Designing a minibinder against U6 snRNA phosphodiesterase 1

The target is U6 snRNA phosphodiesterase 1 from Mesangiospermae.

Target sequence: MTCVTISYAVVIPFNARKQLTLVMRRAASLVPDLYAVDADYALSELCKDEQKLEKVLLGREFHVSLGRTVGIQVHQIDSLVAMLRQKFQSQQRYWMEFNKWEHFVNDDSTRSFLSLEVTRTGLPEISKQIHMVDEVYRLHGLPEFYKNPRPHISLAWALGDVSSKLKQATKEIEKFENSINSSKNCNLRCNFSCIVCKVGKKVYDICKIGD

Starting binder: NNSAEDEKRTKALLLRGFRALKRYHESESDDDLDALMDAARDYGDFFGISPDEGLDILWQMYVDSYQFM

Predicted structure:
């Protein structure tokens, strides 16, 4: 079964990584069962080795999903990619800020995520992009994303629905960040530059804006 | 106690299953497929379902969770 994902890559800027190291240590303390996103490394163990934390988590490529991850038929791939490229051919750069710690639980309630959400700068632009993907999906009989999309990257996860623990942890993390960052709130700013469509191992560039 | 042990076992089975699925998806190797099917079988045995049903459940959980990652 081949899945399609529509997303764009986010690399955490170097100037944010020291603060995020401190936050990840705090998060691991508050919620002991956290794992690094897209890995089976316990977050608490990674936090004991800052070089490994960098390699496994902070230095990785994150993604912001622009559409529902769905299975597609092989004959749909070329049409999907072509329509996405058409929709995004005039796309311009914009800044986004990951400004709010939040928790997310997947639809099956089998995994909970500790994430940074875009709720202000960049949200209108991302929301338009999600809408464009939804239109292409609709023309291919594919389901739309969530009604009220909440663009984010995820840094850690836990098995099951641990909403109450994560909700409390995000509150404590925000208090902690405010206490250590006197000059600048939310330092995770990224400039949008590309969208990729992945189908299995095949990667299709949908939009790539040069420097 | 049995409930705590069952919860611990469930978490281990899910973690192993997700790891094997991700690895196979990336490599498409026969060895990684074998590991995935072993994980799906062990998951299925614990929950009283077939290995194919176990694989389908692990796949659906992976797909459902990806857009939240």

All structures and binding outcomes here are computed predictions, and none has been measured.

1. Q: Binder Phe18 rests on target Arg111, and binder Tyr66 on target Thr5, His63 and Thr69. What is the net effect of replacing both with Lys? A: A large predicted loss of binding, so the starting binder remains the working design. The mutant has no reliable pose. Flexible, charged chains probably substitute poorly for these rings.

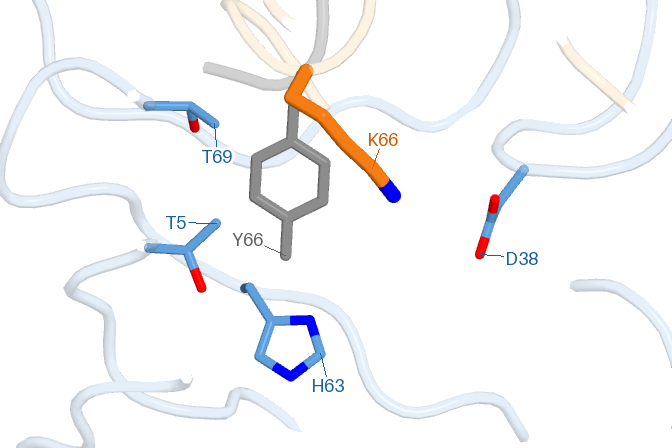
Tyr66 to Lys near target Thr5, His63 and Thr69, with the old side chain gray, the new one orange and target residues blue. Each close-up shows one of several predicted models, with close polar atoms joined by dashes; the text follows the consensus of the predictions, so the two can differ.

2. Q: Binder Asp64 touches the target's Asn106 to Asp108 loop, and binder Phe68 lies against target Phe104, Asn106, Phe113 and Tyr146. Do Asp64 to Glu and Phe68 to Met weaken or strengthen the association? A: Neither, as modelled, and they are set aside. Glu stays near like charges, while Met keeps Phe's contacts, suggesting that a ring is not essential there.

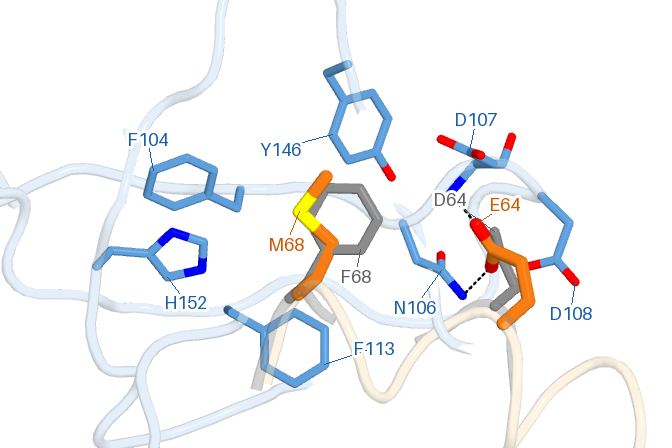
Phe68 to Met and Asp64 to Glu, with target Asn106, Asp107, Phe113 and Tyr146.

3. Q: Binder His25 touches target Gly200, and binder Gln60 grazes target Asp108. With His25 to Asp and Gln60 to Asn, which binds more strongly, mutant or working design? A: The mutant, by a wide predicted margin, and it becomes the working design. Asp25 gains a salt bridge and a backbone hydrogen bond to target Lys201, while Asn60 still only grazes Asp108. Charge pairing is the likelier cause, though neither replacement is tested alone.

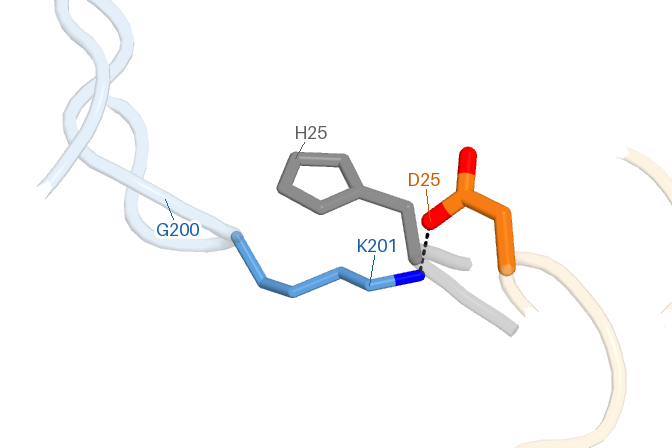
His25 to Asp beside target Gly200 and Lys201.

4. Q: Binder Met61 meets target Thr110 and Arg111, and binder Phe68 meets target Asn106, Phe113 and Tyr146. Do Met61 to Lys and Phe68 to Tyr make a gain-of-binding mutant? A: No, predicted binding falls sharply. Lys61 pairs with target Asp108 but leaves Arg111, and Tyr68 adds hydrogen bonds to target Asp107 and Tyr146. These new polar contacts may not repay the cost of shedding water.

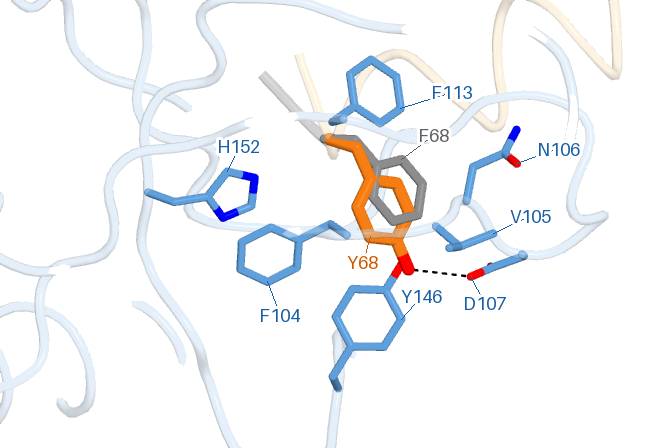
Phe68 to Tyr among target Asn106, Asp107, Phe113 and Tyr146.

5. Q: Binder Leu21 and Asp45 make no lasting contact with the target. What is the net effect of Leu21 to Tyr and Asp45 to Arg? A: A predicted gain, and both enter the working design. Neither new residue holds the target, so their contacts do not explain it. Elsewhere, binder Arg19 gains a hydrogen bond to target Asp40's backbone and binder Met61 reaches target Trp157, perhaps through subtle repositioning of the helices.

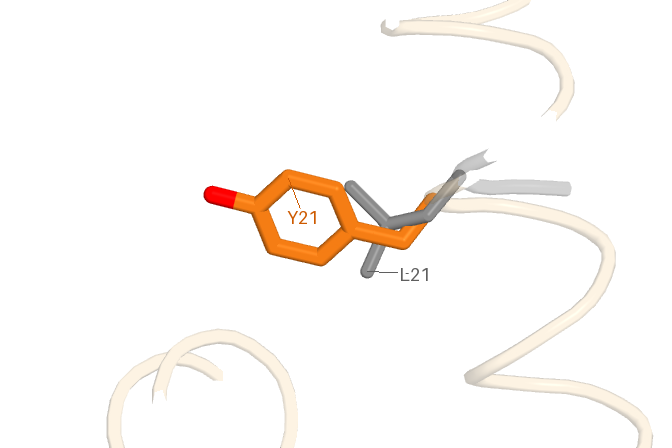
Leu21 to Tyr, with no target residue close enough to draw.

6. Q: Binder Lys11 leans on target Leu159, and binder Glu28 forms a salt bridge with target Lys201. Do Lys11 to Trp and Glu28 to Asp weaken or strengthen binding? A: They are predicted to weaken it. Trp11 touches target Leu159 and Gly160, but Asp28 loses the salt bridge, probably because it is one carbon too short.

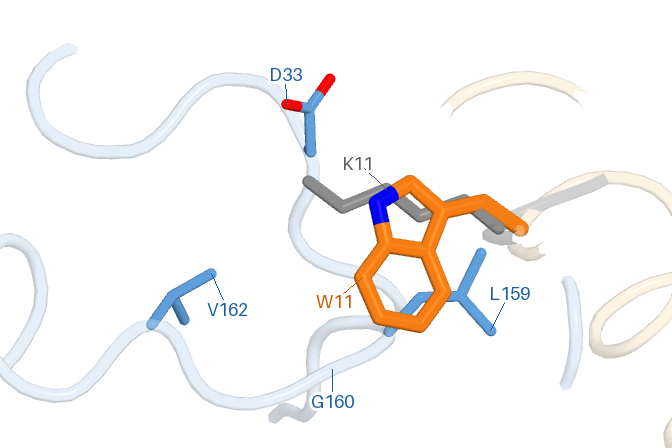
Lys11 to Trp near target Asp33, Leu159 and Gly160.

7. Q: Binder Phe18 contacts target Ala39, Asp40, Arg111 and Trp157, and binder Asn60 hydrogen-bonds to target Asp108. How does a mutant with Phe18 to Ile and Asn60 to Phe rank? A: Far below the working design in predicted binding. Ile18 keeps only Arg111 and Trp157, and Phe60 lies against target Asp107 and Asp108 without the hydrogen bond. Lost coverage and a greasy ring beside acids could both contribute.

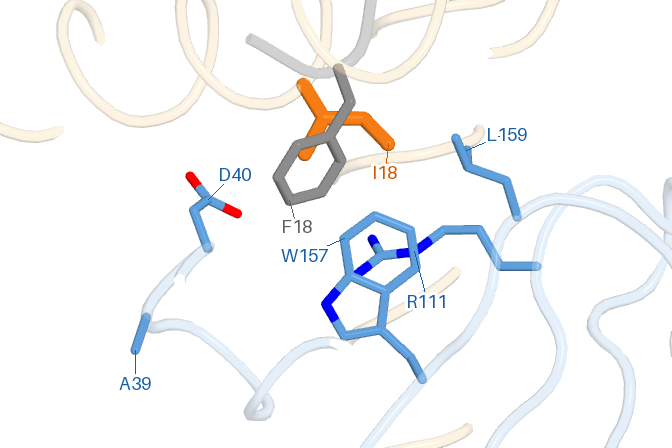
Phe18 to Ile among target Ala39, Asp40, Arg111 and Trp157.

8. Q: Binder Tyr66 hydrogen-bonds to target Ser7 and His63, and binder Phe68 nestles by target Phe113 and Tyr146. Do Tyr66 to Asn and Phe68 to Gly gain binding? A: No, a loss is predicted. Asn66 merely brushes Phe113, and Gly68 makes just a backbone hydrogen bond to target Val105. The binder's tail likely needs bulk to stay seated.

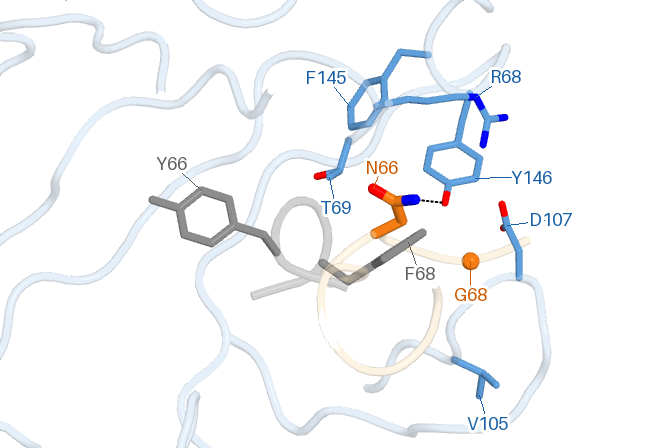
Tyr66 to Asn and Phe68 to Gly near target Val105 and Tyr146, with the old binder overlaid on the new pose.

9. Q: Binder Leu14 touches target Thr110, and binder Leu15 touches target Tyr35 and Leu159. What is the net effect of Leu14 to Val and Leu15 to Tyr? A: A large predicted loss. Val14 shifts to Leu159, Tyr15 trades Leu159 for target Trp157, and binder Phe18 loses target Ala39 and Asp40. The altered shapes seem to displace the first helix.

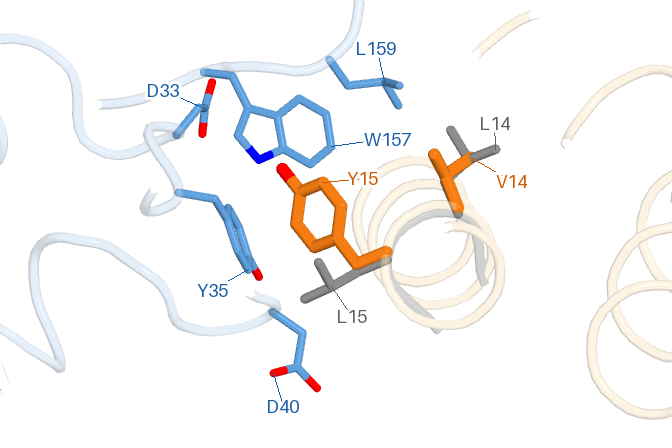
Leu14 to Val and Leu15 to Tyr near target Tyr35, Trp157 and Leu159, with the old binder overlaid on the new pose.

10. Q: Binder Lys11 rests on target Leu159, and binder Arg19 holds target Asp40 by a salt bridge and a hydrogen bond. Do Lys11 to His and Arg19 to Ala weaken or strengthen the association? A: They greatly weaken it in the prediction. His11 keeps Leu159 but Ala19 holds nothing, so the missing charge pair is the main suspect.

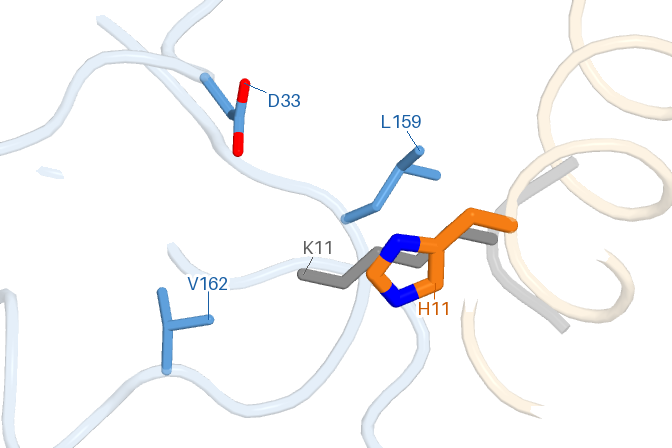
Lys11 to His near target Asp33, Leu159 and Val162.

11. Q: Binder Leu14 touches target Thr110, and binder Asp64 sits near the like charge of target Asp107. With Leu14 to Ile and Asp64 to Thr, which design binds more strongly? A: The working design is predicted to, by far. Thr64 removes the like charge and hydrogen-bonds to target Asn106 and Asp108, but Ile14 moves to target Leu159 and binder Phe18 loses contacts. As with Val, branching next to the backbone may suit position 14 poorly.

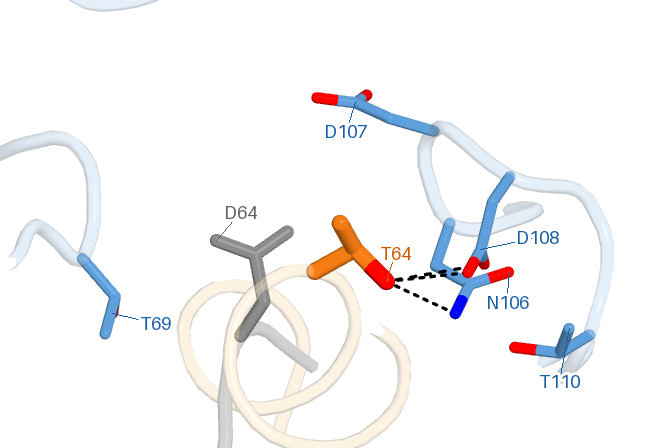
Asp64 to Thr beside target Asn106, Asp107 and Asp108.

12. Q: Binder Arg19 grips target Asp40, while binder Ser65 hydrogen-bonds to target Asn106 and touches target Arg111. Do Arg19 to Lys and Ser65 to Ile gain binding? A: No, predicted binding drops steeply. Lys19 keeps the salt bridge but not the bond to Asp40's backbone. Ile65 touches Arg111 plus target Phe113 and Trp157, but cannot bond to Asn106. Extra packing apparently fails to replace these hydrogen bonds.

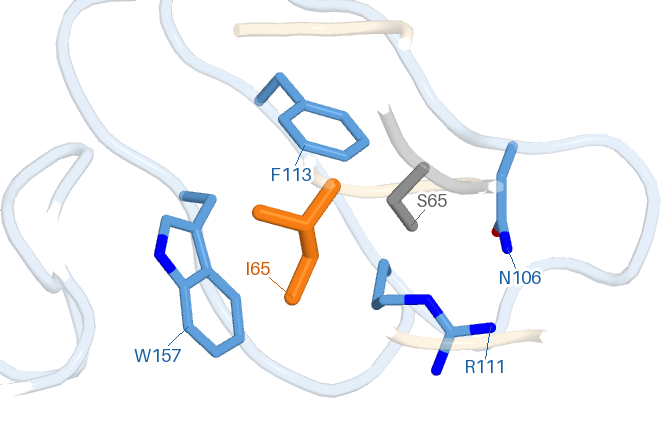
Ser65 to Ile among target Asn106, Arg111, Phe113 and Trp157.

13. Q: Binder Leu15 meets target Tyr35 and Leu159, and binder Gln67 meets target Arg68 and Phe145. What is the net effect of Leu15 to Val and Gln67 to Leu? A: A large computed loss of binding. Val15 no longer reaches Tyr35, and Leu67 gives up both partners, making only a backbone hydrogen bond to target Ser65. Shorter reach may hurt at both sites.

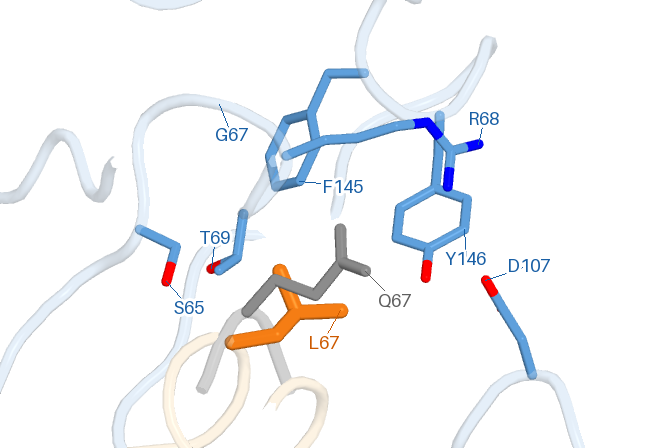
Gln67 to Leu near target Ser65, Arg68 and Phe145.

14. Q: Binder Asp25 bonds through backbone to target Lys201, and binder Ser65 contacts target Asn106 and Arg111. Do Asp25 to Tyr and Ser65 to Gly weaken or strengthen binding? A: The prediction is weaker binding. Both new residues only skim the target, and the two lost hydrogen bonds are a plausible cause.

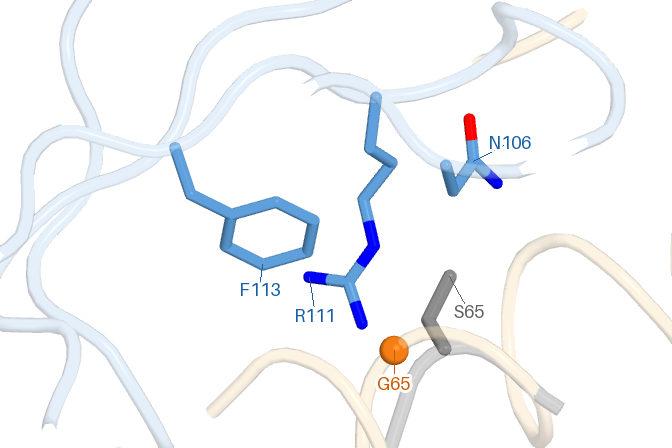
Ser65 to Gly near target Asn106, Arg111 and Phe113.

15. Q: From those same contacts, how does a mutant with binder Asp25 to Ala and Ser65 to Met rank? A: The working design is expected to bind much more strongly. Ala25 lets go of target Lys201, and Met65 touches target Arg111 without bonding to target Asn106. Nonpolar side chains appear ill suited to these polar neighbors.

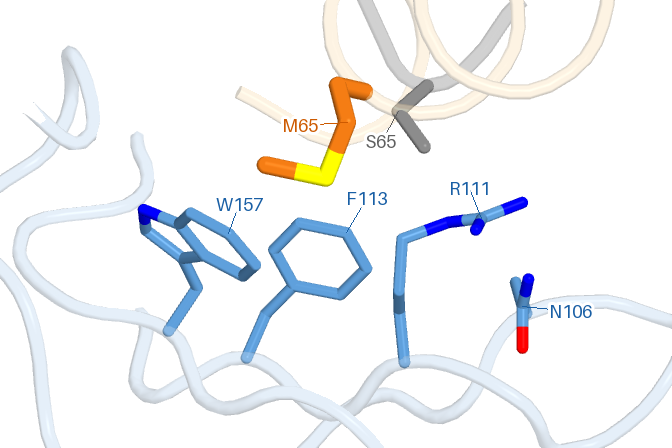
Ser65 to Met near target Asn106, Arg111, Phe113 and Trp157.

16. Q: Binder Leu14 touches target Thr110, and binder Gln67 touches target Arg68 and Phe145. Do Leu14 to Ile and Gln67 to Lys gain binding? A: No, a large loss is predicted. Ile14 again moves to target Leu159. Lys67 keeps Phe145 and bonds through backbone to target Ser65, but leaves Arg68, whose charge may repel it.

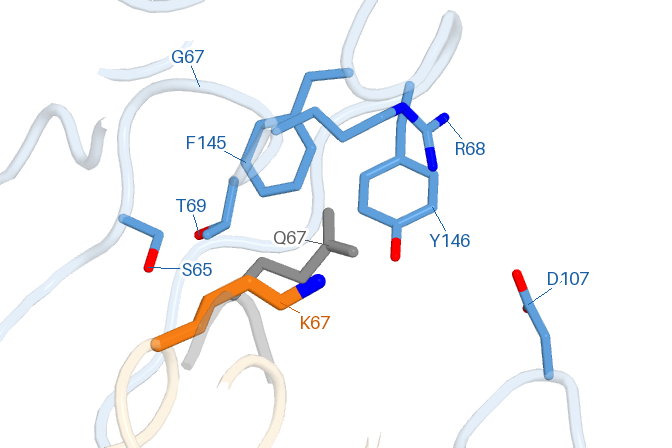
Gln67 to Lys near target Ser65, Arg68 and Phe145.

17. Q: Binder Val63 touches target Cys3, and binder Ser65 contacts target Asn106 and Arg111. What is the net effect of Val63 to Ala and Ser65 to Glu? A: A predicted loss. Ala63 touches target Thr69 instead, and Glu65 finds no steady partner, not even Arg111. This site seems to prefer a small hydroxyl.

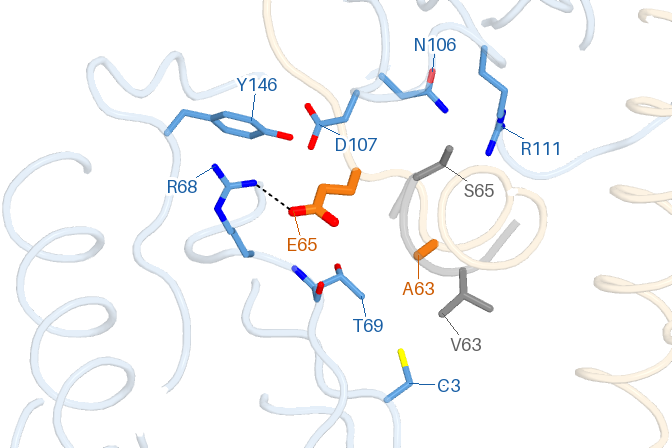
Ser65 to Glu and Val63 to Ala, with target Cys3, Thr69, Asn106 and Arg111.

The best design is mutant 5, which carries His25 to Asp, Gln60 to Asn, Leu21 to Tyr and Asp45 to Arg. It has a confidently modelled interface and is predicted to bind far better than the starting binder.

Final binder: NNSAEDEKRTKALLLRGFRAYKRYDESESDDDLDALMDAARDYGRFFGISPDEGLDILWNMYVDSYQFM

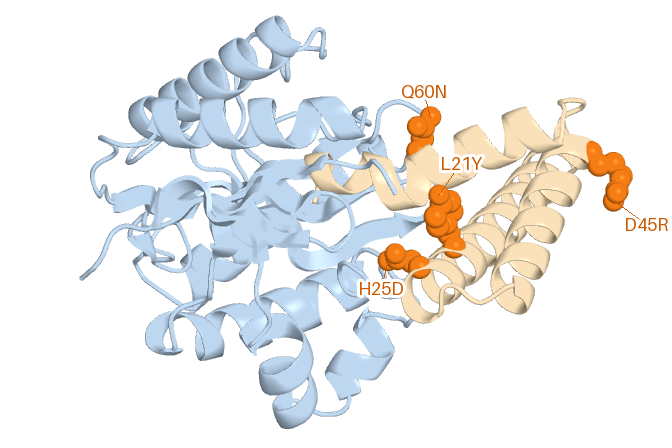
The final complex, with the target pale blue, the binder pale orange and side chains changed from the start as orange spheres.

What does this target want? Replacements came in pairs, so preferences at single positions are inferences. Along the binder's first helix, the predictions favor Leu14, Leu15 and a broad ring at 18 against target Thr110, Tyr35, Leu159 and Trp157. They also favor Arg19 opposite target Asp40, and acidic Asp25 and Glu28 near target Lys201.

At the binder's C-terminal end, they favor polar Asn60 beside target Asp108, Met61 on target Arg111, small Ser65 bonded to target Asn106, Tyr66 at target His63, and neutral Gln67 by target Arg68 and Phe145. Position 68 suits a large nonpolar side chain, Phe or Met, against target Phe113 and Tyr146.

The predictions argue against Val or Ile at 14, shrinking the hydrophobic anchors or replacing them with Lys, and giving up established polar bonds for extra bulk.